# An antibody Fv against a nuclear transport factor 2 family protein from Nocardiaceae

Target sequence: MSADQNKEIVKKYWLTFCTPNAQEAFDLMADDATWHVMGTGGVAQTGPVSKEVFKSMMLLSGGSQHPDRKADSMFPGGLTLSLKSIIAEGDHVVLEGESHSTVANGNNYNNLYSIHFELKNGKIQTVREYMDTKHQFDAASDVMHLAAD

Starting Fv, numbered sequentially along each chain: VH: EVQLQESGPSLVKPSQTLSLTCSVTGDIISIGSWSWIRKFPGNKLEYMGYIYKDGDAYYHPSLKSRISITRDTSKNQYYLQLNSVTTEDTATYYCASFLYIVWGAGTTVTVSS VL: DIVLTQSPATLSVTPGDSVSLSCRASQSVEELLHWYQQKSHESPRLLIKYADELESGIPSRFSGSGSGTDFTLSINSVETEDFGMYFCQQGQYFPLTFGGGTKLEIK

The predicted pose of the binder on its target:
Amino acid sequence: MSADQNKEIVKKYWLTFCTPNAQEAFDLMADDATWHVMGTGGVAQTGPVSKEVFKSMMLLSGGSQHPDRKADSMFPGGLTLSLKSIIAEGDHVVLEGESHSTVANGNNYNNLYSIHFELKNGKIQTVREYMDTKHQFDAASDVMHLAAD
Amino acid sequence: EVQLQESGPSLVKPSQTLSLTCSVTGDIISIGSWSWIRKFPGNKLEYMGYIYKDGDAYYHPSLKSRISITRDTSKNQYYLQLNSVTTEDTATYYCASFLYIVWGAGTTVTVSS
Amino acid sequence: DIVLTQSPATLSVTPGDSVSLSCRASQSVEELLHWYQQKSHESPRLLIKYADELESGIPSRFSGSGSGTDFTLSINSVETEDFGMYFCQQGQYFPLTFGGGTKLEIK
């Protein structure tokens, strides 16, 4: 796959995985793909999670506009995403993006991202997400229980 | 090359069920998502719903009480059923693929007594 | 439901003119706005995806711009084959919705 083809795959993924087409976006990920929210504090993960755990987190938190999203969630209106820039070299793609949302507690949650995607055979294989993990914790910590079960 | 083709009756009486078939060639329906869209007289387009590759279907809220989208993977076909139709359901019905890149030719259904 | 308002409802032009068609969303859909063309007796055809990305096989005289709530489809030097209906569609929120359309017709 060319760098340009890899960019198109990642752009499609980023622009759709929080929309009603989320399931089709997740199909751009390999079955054994992993997602890792980087960092050492806030909502940062100690290690990568599986594709299936990541999908479940998006539905339970309300981050996706998928029709089965949990209505009484951290993000009752969902997350919307925008793309600022995207670059690729070989099978490595990096995007700069933003998210926008209103938390169930009324706070604004508007985050900034630098996300590294590694692709294999035209599928997203490994994702390392850098964002303001403290901002998410500070904005939404009192409603994080709404993302459970 | 992916192609979609609608088939079914062109005339349905009020209160009956409208049943349409979409036949898909050039792709396997169990690996994609497939939609129904209709265009009313006056050129208004309405997204009706879709069926995901796992067989789960999702519907426009205004239609949810009377719509069903199903599939038969052995025939590579998916289906629309719209119950209790009225003259307001007169439209051209299209099947369409993921991100609506590929559309069927459309089939016009008139609801009339 | 997200309402997409297209204007003008009808646009009468001479081949060779350049035109702009407007789509306004009732709330931000970010870049998840797509444009379709439908000629008489044909299926809709995708022109522009994600606000500004030209679909493969579409002539370069078509372009899209905008984000959030205000979007524009531009046709540079309209050709006779371009006359027909143009629809915008948002992909951000369920249910997916279409605009009411703009008819592009010969003057």

All structures and binding outcomes here were computed, and none was measured experimentally.

## The VL loops along the target's strand and helix

In the first round, the modeled complex suggested that VL E30N greatly loosened binding. In CDR-L1, Glu30 had hydrogen-bonded to target Thr80 and His100 and rested against Thr80 and Leu81. The shorter, neutral Asn gave no reliable pose, so there were no new contacts to explain the loss.

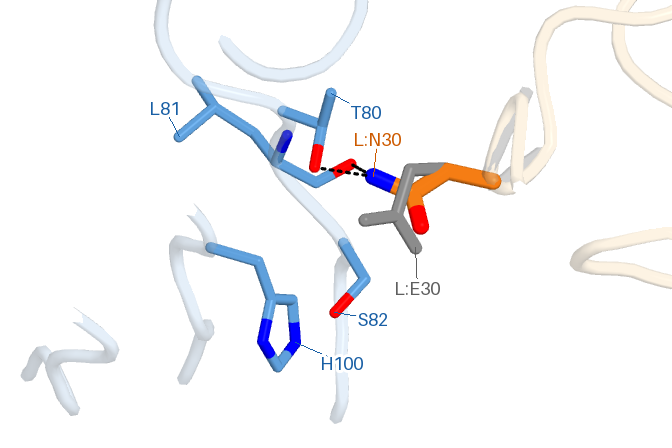
VL E30N beside target Thr80, Leu81, Ser82 and His100, with the old side chain gray, the new one orange and target residues blue. Throughout, dashed lines are the polar contacts of just the one model drawn; the discussion ignores those that don't recur across predictions.

With VL E53D, binding would probably be improved, and this became the working design. Both acids at this CDR-L2 position formed a salt bridge with target Lys11 while lying near the like-charged Glu8. The shorter Asp may have balanced attraction and repulsion better, although the contacts showed no difference.

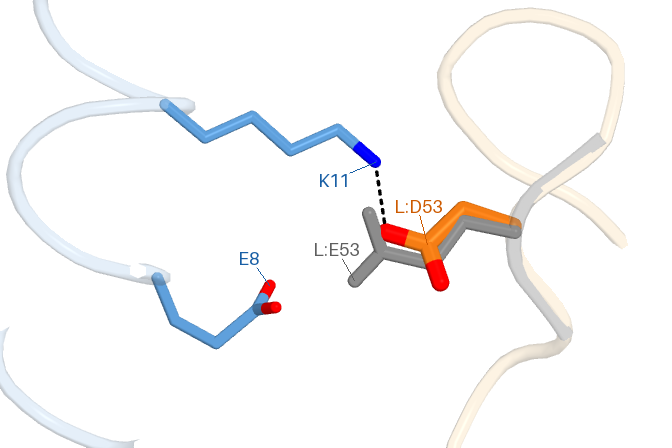
VL E53D with target Glu8 and Lys11.

For VL E30D + VL L32K, the calculation gave much weaker binding and no trustworthy pose. Glu30 was shortened, and Leu32, which had lain against target Leu15 and Thr19, became charged. Burying a lysine there could be costly, but the two effects could not be separated.

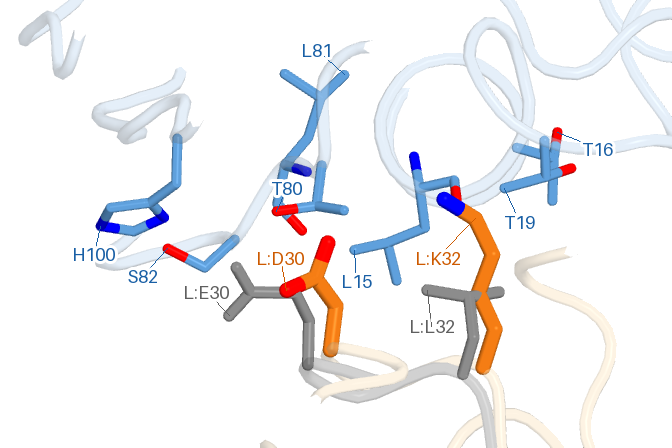
VL E30D + VL L32K laid onto the earlier design's pose, with target Leu15, Thr19, Thr80 and His100.

VL E31Q + VL Y93F was predicted to help binding, and both mutations were kept. Gln31 retained the contact with target Ser82 and the hydrogen bond to the Leu83 backbone, and added packing against Leu15 and Leu83. A neutral amide plausibly suited those leucines better than a carboxylate. In CDR-L3, Phe93 met target Gln65 and Thr80 just as Tyr had, so the hydroxyl seemed dispensable.

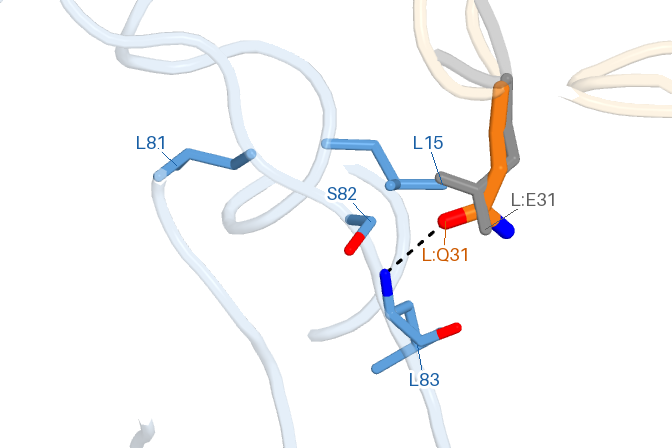
VL E31Q with target Leu15, Leu81, Ser82 and Leu83.

## CDR-H1, CDR-H3 and the neighboring VL loops

Modeling indicated that VH G32K + VH W34L + VL E30G tightened binding, and all three entered the working design. VH Lys32 packed against target Glu24, which Gly had only grazed, while VH position 34 made no lasting target contact before or after. VL Gly30 gave up the hydrogen bond to target Thr80, but VL Gln92 gained bonds to the backbones of target Cys18 and Leu79.

Some packing was lost, between VH Phe98 and target Glu24, VL Leu32 and target Leu15, and VL Phe93 and target Thr80. Glycine may have let the VL loops settle differently, though no single mutation could be credited. Glu30 was evidently replaceable in this setting.

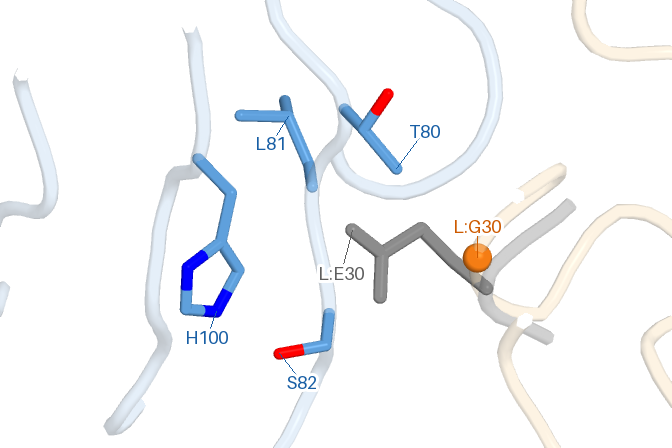
VL E30G with target Thr80, Leu81, Ser82 and His100.

Introducing VH F98T + VL F93S would likely compromise binding. VH Phe98 had covered target Pro20 and Asn21, and VL Phe93 had leaned on target Gln65, whereas the small polar replacements only brushed the surface. VH Ser33 and VH Tyr50 also lost hydrogen bonds to target Glu24 and Gln23, respectively, suggesting that the disturbance spread.

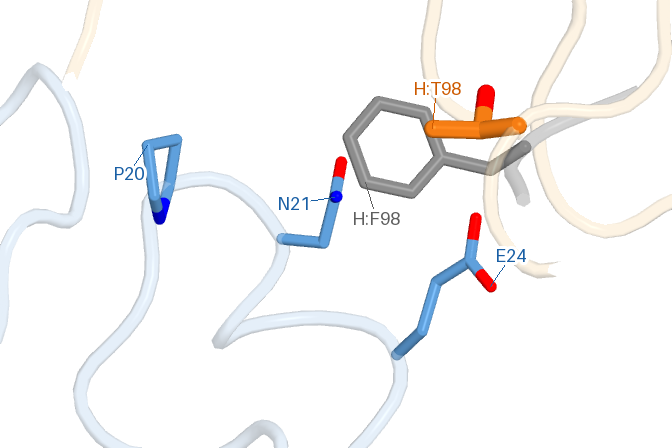
VH F98T with target Pro20, Asn21 and Glu24.

## CDR-H2 and the contacts around it

Weaker binding was computed for VH K32R + VH Y52L + VH L99T. Tyr52 had packed against target Gln23 and Asp27 and hydrogen-bonded to Asp27. Leu, lacking a hydroxyl, kept only the Gln23 contact. Arg32 still met target Glu24 but came near the positive Lys123, while position 99 remained marginal. Either the lost bond or the repulsion could have contributed.

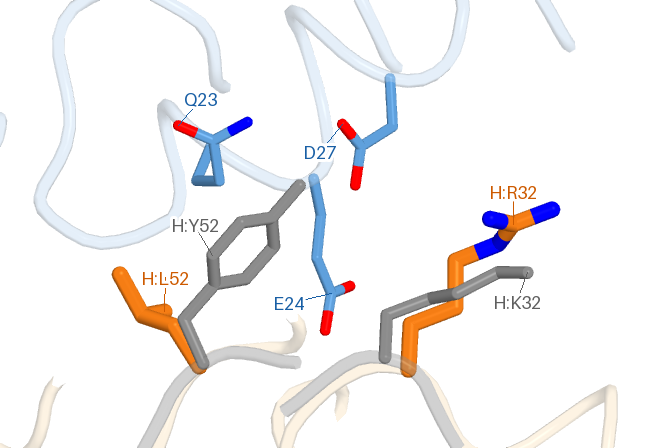
VH K32R + VH Y52L with target Gln23, Glu24 and Asp27.

VH Y52V + VH F98Y + VL S28T hurt predicted binding. Val52 lost target Gln23 and Asp27 altogether, Tyr98 kept target Asn21 but not Pro20, and VL Thr28 lost a faint touch on target Thr80. The hydrogen bond from VH Tyr58 to target Asp68 also disappeared, consistent with a broader loosening of CDR-H2.

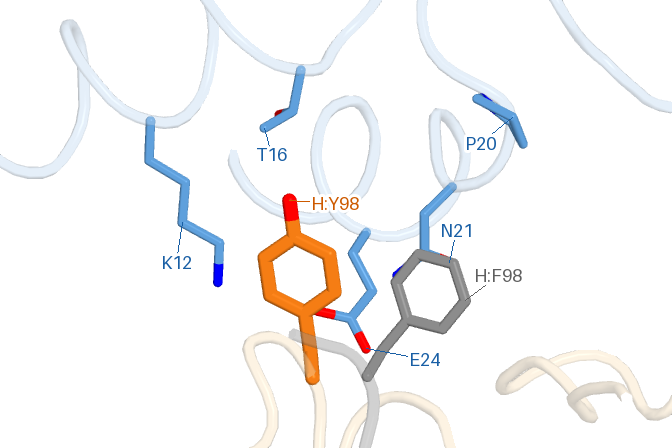
VH F98Y with target Lys12, Thr16, Pro20, Asn21 and Glu24.

## CDR-L3 at the target's loops

The model suggested that VL Q92M left binding about the same, and it was not adopted. Gln92 had packed against target Thr80 and bonded to the Cys18 and Leu79 backbones. Nonpolar Met lay against target Thr19 instead, while VH Tyr50 gained a hydrogen bond to target His66. The new contacts may have offset the old.

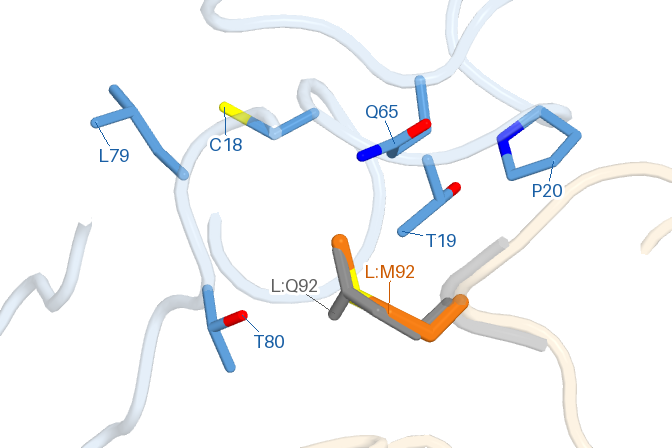
VL Q92M with target Cys18, Thr19, Leu79 and Thr80.

## The tyrosines of CDR-H2 and CDR-L2

With VH Y52L + VH Y58F + VL D53H, binding would probably be severely compromised, and no dependable pose emerged. The mutations removed the hydroxyls that had bonded to target Asp27 and Asp68, along with the acid paired with target Lys11. Losing three polar anchors together was a plausible cause.

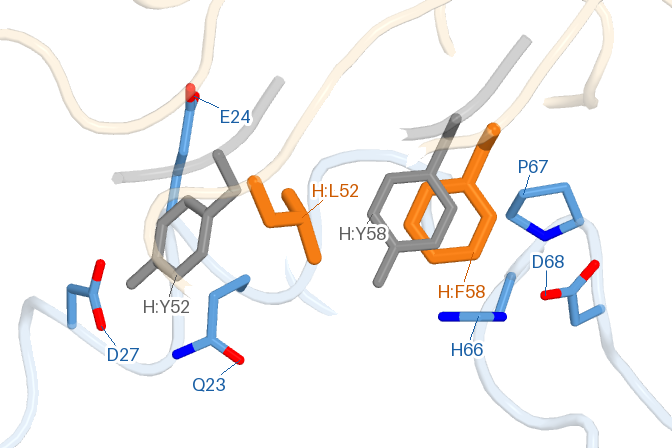
VH Y58F + VH Y52L with target Gln23, Asp27, His66, Pro67 and Asp68.

The computed result for VH Y52A + VL Y50V was far weaker binding, again without a credible pose. VH Tyr52 had covered target Gln23 and Asp27, and VL Tyr50 had covered target Leu15 and Thr16. The small replacements presumably left both helical patches poorly filled.

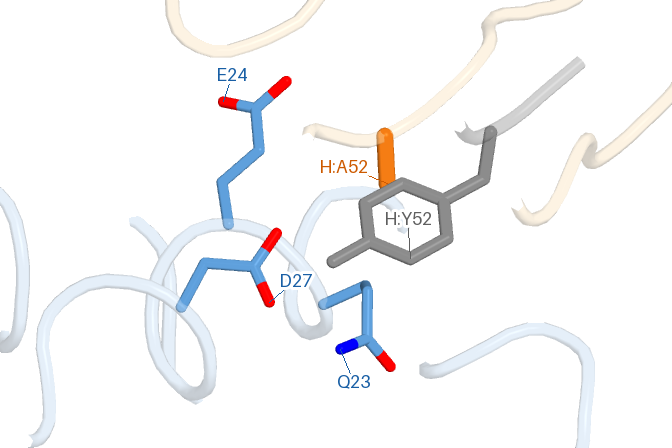
VH Y52A with target Gln23, Glu24 and Asp27.

## CDR-L1 and CDR-H1 with their neighbors

VL S28H + VL Q31H was expected to hurt binding. His28 only skimmed target Thr80, as Ser had. His31 still met target Ser82 but lost the hydrogen bond to the Leu83 backbone, perhaps because a rigid ring could not reproduce the reach of Gln or Glu. The bond between VH Tyr50 and target Gln23 went too.

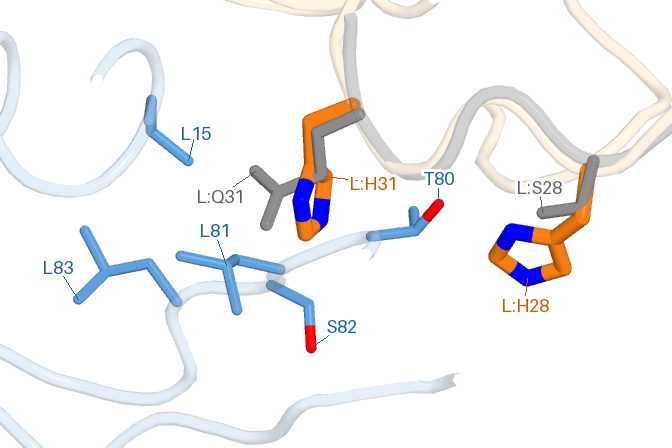
VL Q31H + VL S28H with target Thr80, Ser82 and Leu83.

In the modeled complex, VH K32N made little difference to binding, so Lys stayed. Asn also packed against target Glu24, and VH Phe98 traded target Pro20 for Lys12 and Glu24. A positive charge at VH position 32 therefore seemed unnecessary.

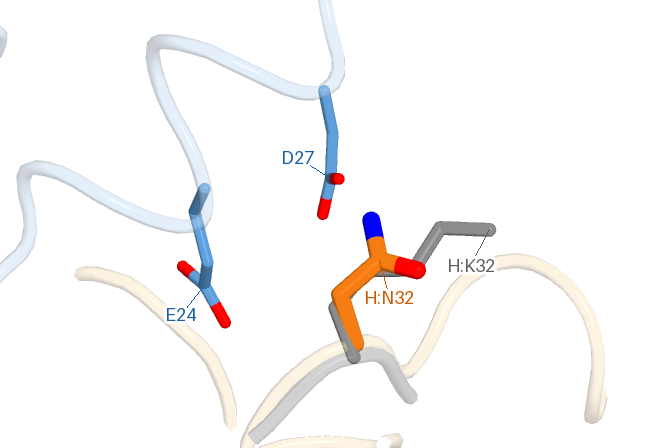
VH K32N with target Glu24 and Asp27.

Making VH D54V + VL Q31I + VL L96I would likely impair binding greatly. VL Ile31 reached target Leu15, but its side chain could not hydrogen-bond to the Leu83 backbone. VL Ile96 lost the packing that Leu had made against target Pro20. VH Asp54 had scarcely met target Gln23 and Val made no stable contact, yet neighboring VH Lys53 lost its salt bridge to target Asp27. The damage appeared to span both chains.

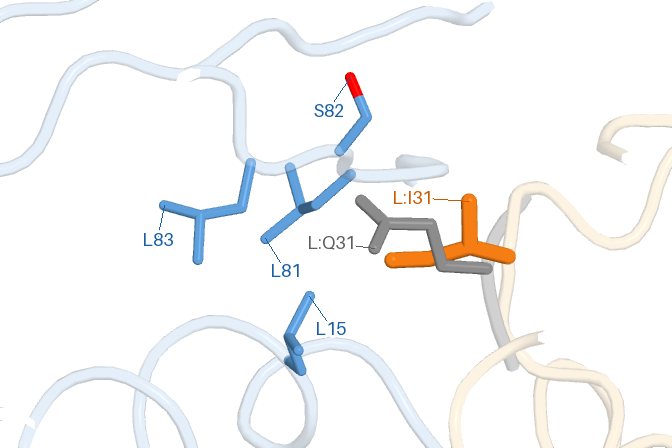
VL Q31I with target Leu15, Leu81, Ser82 and Leu83.

## The target's helices and the Pro20 loop

Calculations for VH L99E + VL Y50G gave much weaker binding. VH Leu99 had hardly reached target Asn21, whereas Glu packed against target Lys12, though without a salt bridge. VL Gly50 abandoned target Leu15 and Thr16. The missing ring probably outweighed the new contact, but neither mutation was tested alone.

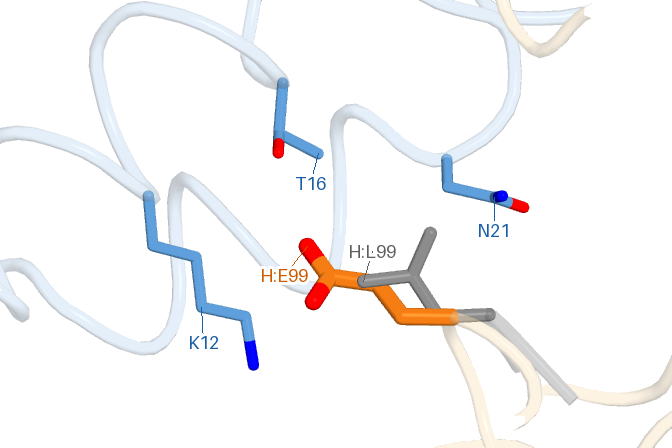
VH L99E with target Lys12, Thr16 and Asn21.

VH K32R + VH Y52F + VH Y58I was predicted to hurt binding badly, and the pose shifted. Phe52 kept target Gln23 but lost Asp27, Ile58 kept target Pro67 but lost His66 and Asp68, and Arg32 left target Glu24 and lay near Lys123. VH Tyr50 lost its bonds to target Pro20 and Gln23. Hydrophobic packing alone seemed insufficient to hold CDR-H2 in place.

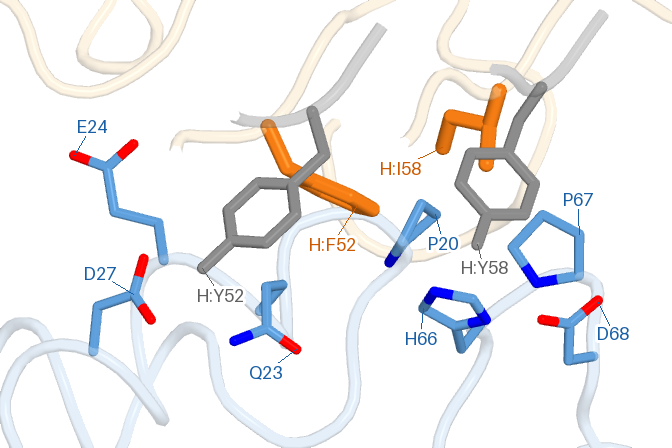
VH Y52F + VH Y58I with target Gln23, Asp27, His66, Pro67 and Asp68.

According to the model, VH F98I + VL G91L left binding essentially unchanged, and the pair was not kept. VH Ile98 lost the contacts with target Pro20 and Asn21, VL Leu91 only grazed that loop, much as Gly had, and VL Leu32 regained target Leu15. The ring at VH position 98 was thus apparently dispensable in this combination.

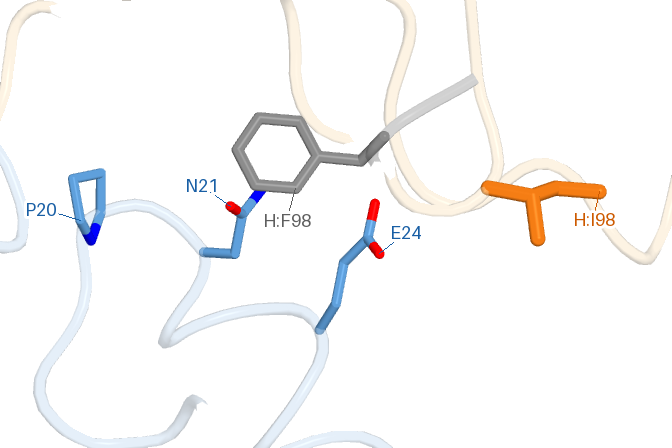
VH F98I with target Pro20, Asn21 and Glu24.

## What the target wants

The best design overall was that of round five, carrying VH G32K + VH W34L and VL E30G + VL E31Q + VL E53D + VL Y93F. It had a confidently modeled interface and was predicted to bind far better than the starting Fv.

Final sequence: VH: EVQLQESGPSLVKPSQTLSLTCSVTGDIISIKSLSWIRKFPGNKLEYMGYIYKDGDAYYHPSLKSRISITRDTSKNQYYLQLNSVTTEDTATYYCASFLYIVWGAGTTVTVSS VL: DIVLTQSPATLSVTPGDSVSLSCRASQSVGQLLHWYQQKSHESPRLLIKYADDLESGIPSRFSGSGSGTDFTLSINSVETEDFGMYFCQQGQFFPLTFGGGTKLEIK

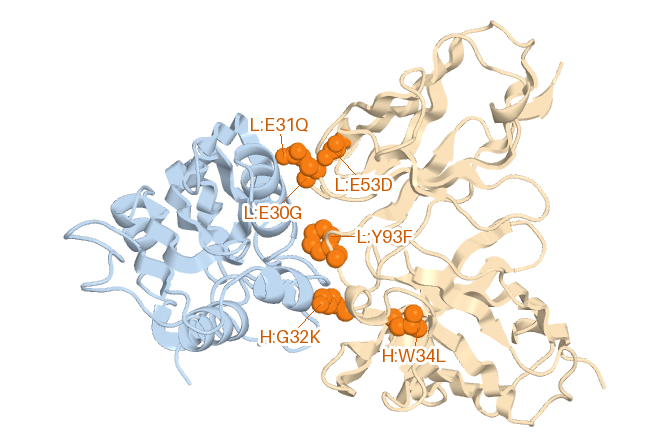
The whole final complex, with the target pale blue, the binder pale orange and side chains that differ from the start as orange spheres.

On VH, the predictions favored tyrosines at 52 and 58, offering both packing and hydroxyls for target Asp27 and Asp68. Every variant that replaced either fared worse, although each carried other mutations. VH Ser33 and Lys53 added polar contacts with target Glu24 and Asp27, and the bond from VH Tyr50 to target Gln23 was repeatedly lost in weaker designs.

On VL, they favored Tyr50 over target Leu15 and Thr16, Asp53 opposite target Lys11, and Gln31 bonding to the target's Leu83 backbone. Hydrophobic VL Leu32, Phe94 and Leu96 covered the target's Thr19–Pro20 loop, and VL Phe93 met target Gln65. VL position 30 accepted Gly in the best design, whereas variants with Asn or Asp there lost their pose.

There was some latitude at VH 32 (Lys or Asn), VL 92 (Gln or Met) and, in one combination, VH 98 (Phe or Ile). The predictions argued against stripping the tyrosines of their rings or hydroxyls, giving up the backbone bond at VL 31 and, more tentatively, placing Arg at VH 32 near target Lys123.